# Fitting a nanobody to an FeS cluster biogenesis domain

A binding site built largely from β-strands poses a mixed chemical problem. Nonpolar side chains lie beside charges and exposed backbone groups, so a binder must cover the former without stranding the latter away from water. Here the site belongs to an FeS cluster biogenesis domain-containing protein from unclassified Elusimicrobiota, and the binder is a 115-residue nanobody.

Target sequence: MLNMTDAAIEKIKGFIAKQGASSSLRIFMAPGCCGPSLAMDITTKAEAGDAEMEIKKFKFFVAADAAAQLENATIDCDSEGSIMVKGLPKSGDSCGCDDGGGGDCGGGDCGCGHGH

Starting nanobody: QVQLQESGGGLVQPGGSLRLSCAASGSIDEFNYMGWYRQPPGKQREWVATIFRIMPPFYADSVKGRFAISRDNAKNTVYLQMNDLKPEDTAVYYCNARSSSRQSWGQGTQVTVSS

This is the structural model for those sequences.
């Protein structure tokens, strides 16, 4: 079940207010280190195939391909107010930081390289 | 139709810096995200970085800490600041902008890192 912290909701509402009162949050898939990754943005309308969801009276849209990834996910914000998603399912082998930068990828990291 | 035009590529020595620009012919706020890809010689195109309005940017591990993506909404432009360039960064760099119903690509700009 998708969760969203009160802090995240408050921060997202602040972004919506800055963008315009008719805007809404949309959750979708975007390019990331391990292929498609969950992302969020502010939009003026839903797109075809979007689901509308509501958590703690906060309504938002979710793209169809993102909905399956949100099971057991938590949307939170860090100490700087940046929005993040926690609890995402891992796909097959973990995508880790490769060793291209030596120890640049911290503990718990993985490489996107598959051993070559 | 939003068109994208890259600029700022060129020849640079290892350790050098370049800033790529991607100028849009219309508002970049119409896209869910924008980003950069690159195609090294003889290799498949690979993702480099993605920029959002409300989330921190995403970076490929190979460029994390060296490249910085940014946007200027007033100029409808996305930038890629590339520092500490290495020969393996040599590629044609492409700007991309995407929503669920629309996608735009630039023509590409060549970056060559060679002594």

Structures and effects alike are computed rather than measured, each effect reflecting how a prediction model rates the interface. Numbering runs sequentially along each chain, with no antibody scheme.

At the outset, CDR2 lies across target A39 to I42, CDR1 meets target R26 to P31, and CDR3 reaches target E47. Each step modifies the running best, initially the starting nanobody.

## Step 1: N32K/I54S

In CDR1, N32 hydrogen-bonds to target R26 and rests against F28. In CDR2, I54 sits among target F15, M40, D41 and I42. The pair ranks far lower than the start and is dropped. The variant cannot be placed reliably on the target. Lysine may repel the arginine, and serine may leave a nonpolar patch uncovered, but their effects cannot be separated.

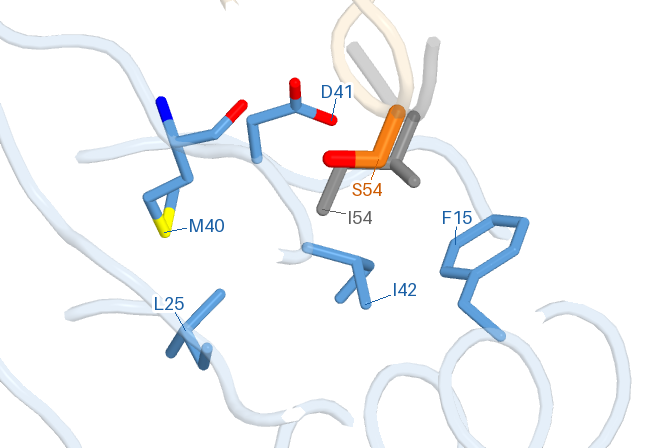
I54S, with the variant laid onto the earlier pose, showing the old side chain in gray, the new in orange, and target F15, L25, M40, D41 and I42 in blue. In every panel, a dashed line is a polar contact in that particular model; the discussion ignores those that don't recur across predictions.

## Step 2: T50I

T50 in CDR2 hydrogen-bonds to the backbone of target P31. Isoleucine is predicted to strengthen binding and joins the running best. It lies against P31, and the pose shifts: binder D29 and E30 gain backbone hydrogen bonds in the target T43–T44 stretch, while binder S100 loses its bonds to target E47. A nonpolar side chain plausibly suits the proline ring, though the repositioning may matter as much.

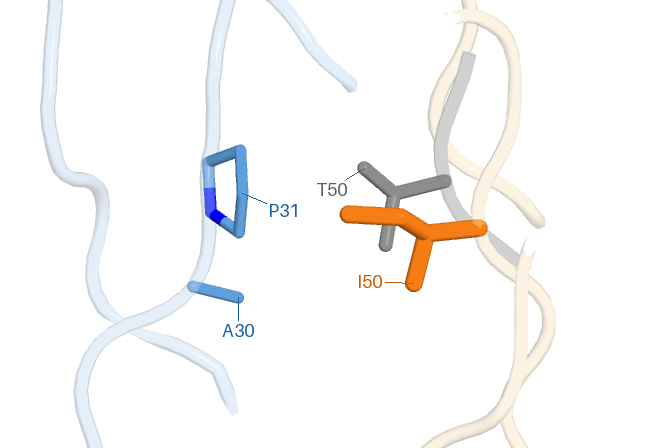
T50I beside target A30 and P31.

## Step 3: F58R

F58, also in CDR2, leans on target A39. Arginine outperforms it in silico and is carried forward. R58 hydrogen-bonds to target S37 and the backbones of P31 and L38, while binder I54 and M55 gain contacts with target I83. The likely advantage is a long side chain whose guanidinium can serve several acceptors at once.

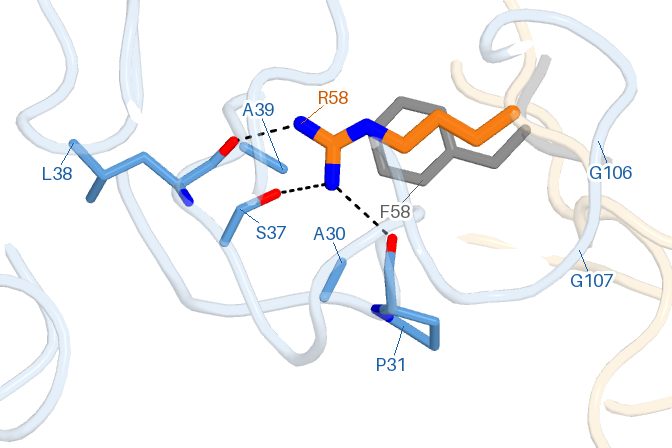
F58R with target P31, S37, L38 and A39.

## Step 4: M55V

M55 in CDR2 spans target A39, M40 and I83. Valine scores below the running best, so methionine stays. Of those partners only I83 remains, and binder I54 loses its backbone bond to that residue. A short, branched side chain probably cannot reach across this surface.

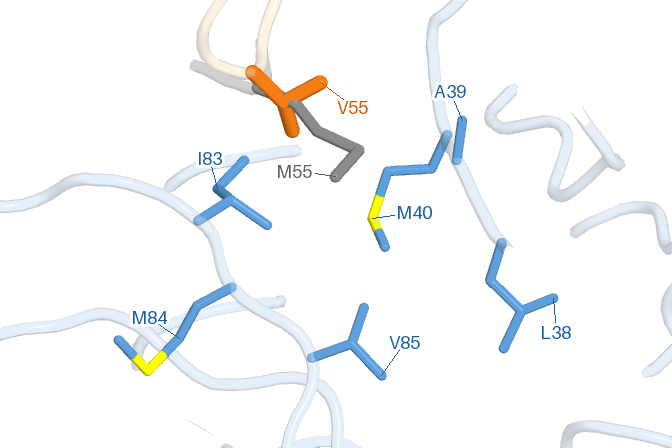
M55V near target A39, M40 and I83.

## Step 5: R58K

R58 links target S37 with the P31 and L38 backbones. Lysine is predicted to weaken binding and is not kept. It holds S37 and L38 but misses P31, and the backbone bond from binder I54 to target I83 disappears. Since the charge is unchanged, arginine's spread of donors seems to matter.

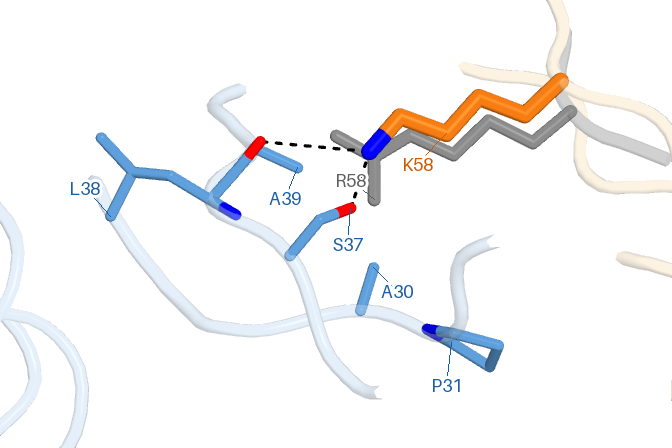
R58K with target P31, S37 and L38.

## Step 6: I50F

I50 sits against target P31. Phenylalanine ranks far lower, leaving isoleucine in place. The ring still meets P31, but binder R53 loses its packing with target I42, and binder I54 its backbone bond to target D41. The added bulk may lever the neighboring CDR2 residues out of position.

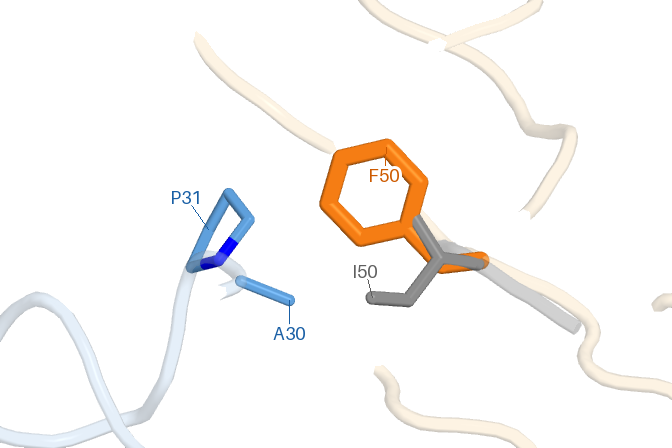
I50F beside target A30 and P31.

## Step 7: R58G/S99G

R58 bonds to target P31, S37 and L38, and S99 in CDR3 bonds to target E47. The double change is predicted to be strongly deleterious and is discarded. G58 finds no lasting partner, and G99 only grazes E47. Lost hydrogen bonds and a looser backbone could contribute at either position.

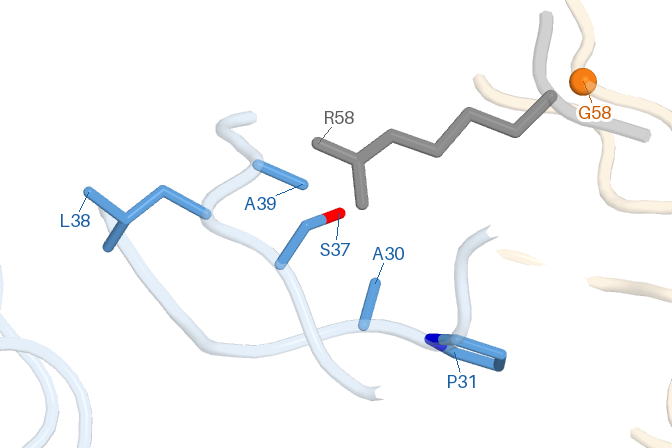
R58G with target P31, S37 and L38.

## Step 8: M55W

M55 covers target A39, M40 and I83. Tryptophan underperforms in silico and is set aside. It reaches further, to target F15, L25 and D41, but the pose shifts and binder R53 loses its salt bridge to target D41 and its bond to the I42 backbone. Accommodating the indole apparently costs more than the new packing returns.

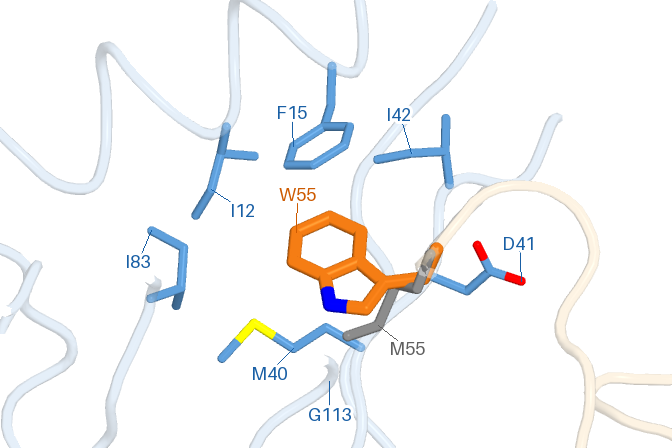
M55W, with the old binder laid onto the new pose, among target F15, M40, D41 and I83.

## Step 9: S100E

S100 in CDR3 hydrogen-bonds to target R26 and touches E47. Glutamate is predicted to be neutral, and the running best keeps serine. E100 forms a salt bridge with target R26 but also approaches target D65, so attraction and repulsion may roughly cancel.

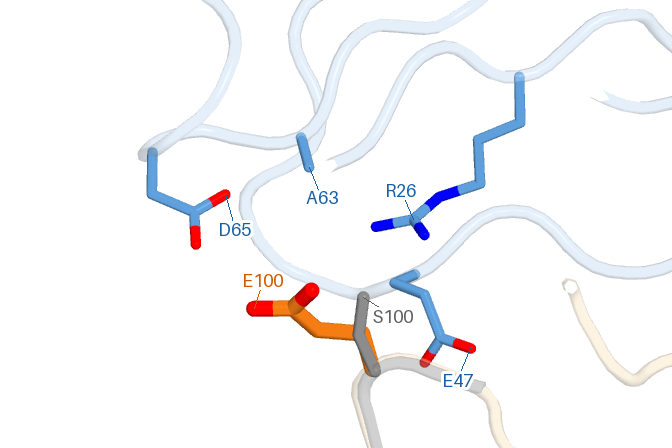
S100E among target R26, E47, A63 and D65.

## Step 10: R53Y/R58Q

R53 in CDR2 forms a salt bridge with target D41 and bonds to the I42 backbone, while R58 engages target P31, S37 and L38. The variant scores far below the running best, and both arginines stay. No dependable pose emerges. Removing two polar anchors is a plausible cause, but this step cannot apportion the loss.

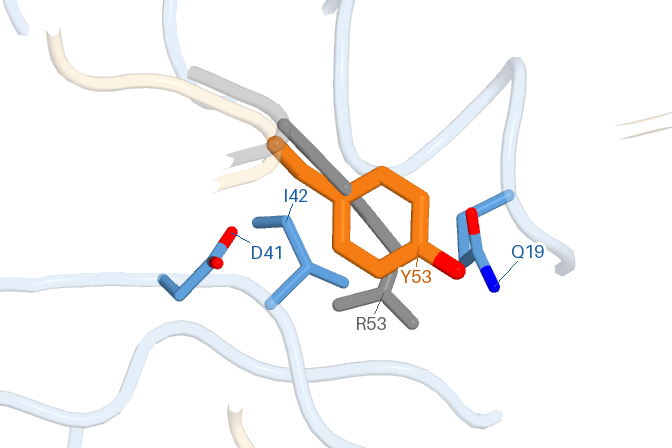
R53Y with target Q19, D41 and I42.

## Step 11: E30D/P56A

E30 in CDR1 brushes target T43 and T44, and P56 in CDR2 rests on target S82. Together the changes rank higher, and both enter the running best. D30 now lies against target K45, while A56 hardly reaches S82. An acid near that lysine may help, as may freeing the loop from proline, but neither change is tested alone.

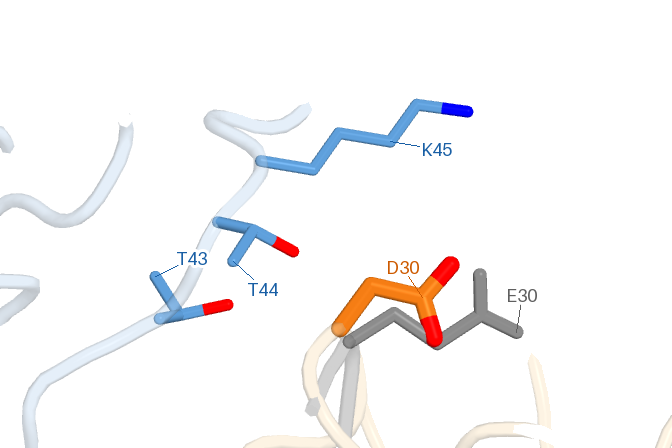
E30D beside target T43, T44 and K45.

## Step 12: Y33Q/S101E

Y33 in CDR1 covers target F28, A30 and P31, and S101 in CDR3 bonds to target E47. This pair is predicted to weaken binding and is dropped. Q33 only skims the tyrosine's partners, while E101 bonds through its backbone to target E47 and also reaches the A48 backbone. Lost aromatic packing or the meeting of two acids could be responsible.

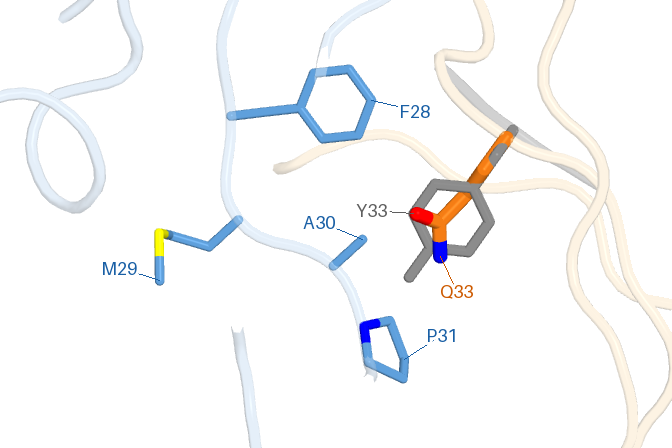
Y33Q over target F28, M29, A30 and P31.

## Step 13: R58I

R58 donates hydrogen bonds to target P31, S37 and L38. With isoleucine the design ranks far lower, so arginine remains. I58 makes only glancing contact with P31. Unlike position 50, this position seems to need reach and donors, and isoleucine offers neither.

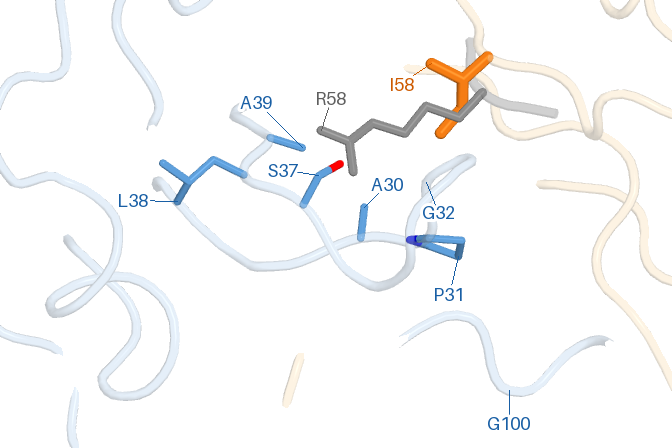
R58I with target P31, S37 and L38.

## Step 14: I54H

I54 nestles among target F15, M40, I42 and I83, with backbone bonds to D41 and I83. Histidine underperforms by a wide margin in silico and is not adopted. It keeps the D41 bond and the I42 contact but turns toward target Q19. The pose shifts, and binder D29 loses its bonds to target T43 and T44. The polar ring probably fits the hydrophobic patch poorly.

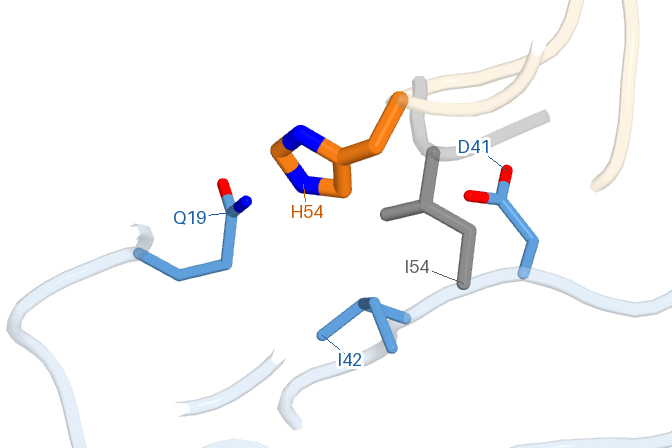
I54H, with the old binder laid onto the new pose, near target Q19, D41 and I42.

## Step 15: A56S/R58F

A56 lightly touches target S82, and R58 bonds to target P31, S37 and L38. The combination scores below the running best, which stands. S56 gains a hydrogen bond to S82, and F58 returns to target A39. Step 3 suggests that losing arginine is the cost, leaving serine's own effect unknown.

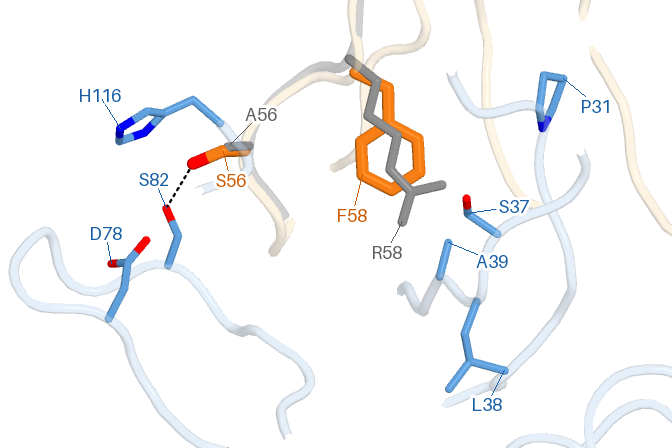
R58F and A56S with target P31, S37, L38, A39 and S82.

## Step 16: R58Q

Glutamine replaces the arginine that bridges target P31, S37 and L38. The change is predicted to be deleterious and is not retained. Q58 makes no persistent target contact, so its amide is probably too short to substitute. The larger drop in step 10 hints that R53Y carries its own penalty, although the backgrounds differ.

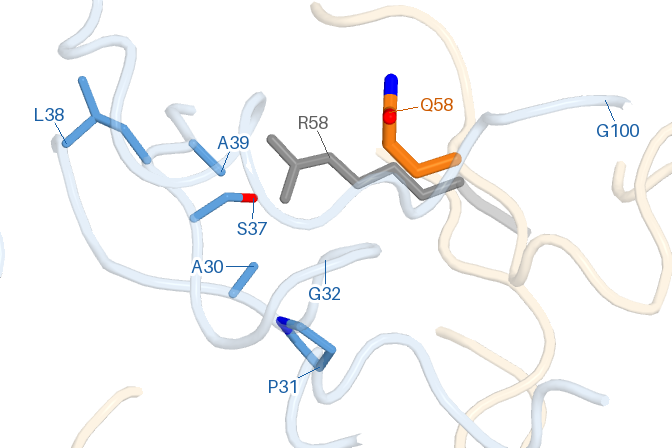
R58Q with target P31, S37 and L38.

## Step 17: I54K/P57I

I54 occupies the patch around target F15, M40, I42 and I83, whereas P57, also in CDR2, has no stable target partner. The pair ranks far lower and is discarded. The variant has no trustworthy pose to inspect. A charge in that nonpolar patch is a likely liability, but replacing proline could also reshape the loop.

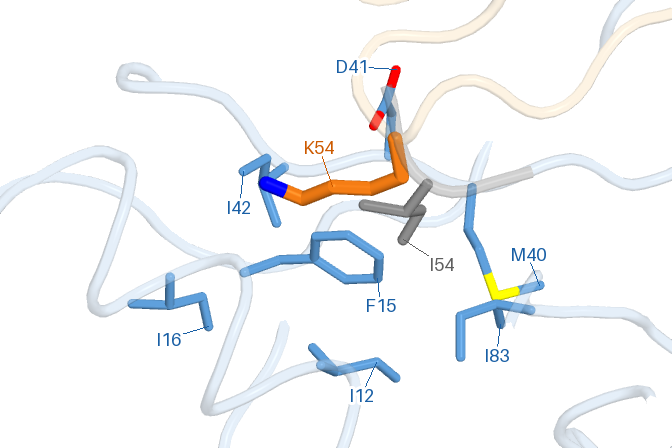
I54K, with the variant laid onto the earlier pose, among target F15, M40, I42 and I83.

## The design with E30D/T50I/P56A/F58R

The overall best is the design from step 11. It ranks far higher than the start, and its predicted interface is moderately confident.

Final nanobody: QVQLQESGGGLVQPGGSLRLSCAASGSIDDFNYMGWYRQPPGKQREWVAIIFRIMAPRYADSVKGRFAISRDNAKNTVYLQMNDLKPEDTAVYYCNARSSSRQSWGQGTQVTVSS

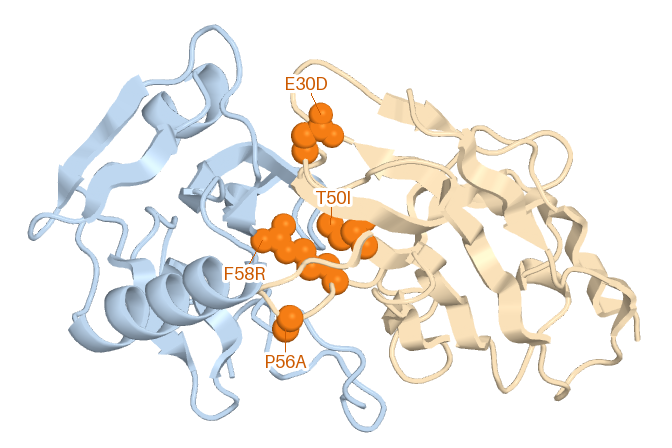
The final complex, with the target pale blue, the binder pale orange and side chains that differ from the start as orange spheres.

## What this target wants from a binder

The predictions favor an interface carried by CDR2. Its nonpolar part uses medium-sized side chains: I50 on target P31, I54 on target F15, M40, I42 and I83, and flexible M55 across target A39, M40 and I83. Its polar part uses arginines. R58, bonded to target S37 and nearby backbone, outranks every alternative tried. R53 pairs with target D41, though its importance is inferred less directly.

Around this core, the modelled complex places aromatic Y33 and F52 over target F28 and A30, binder D30 beside target K45, and the CDR3 serines at target E47. An acid at binder position 100 brings no predicted gain.

The predictions disfavor large rings at binder positions 50 and 55, a short branch at 55, polar residues at 54, and giving up arginine at 58. New contacts tend not to pay when they displace the bonds that hold CDR2 against target D41, I42 and I83.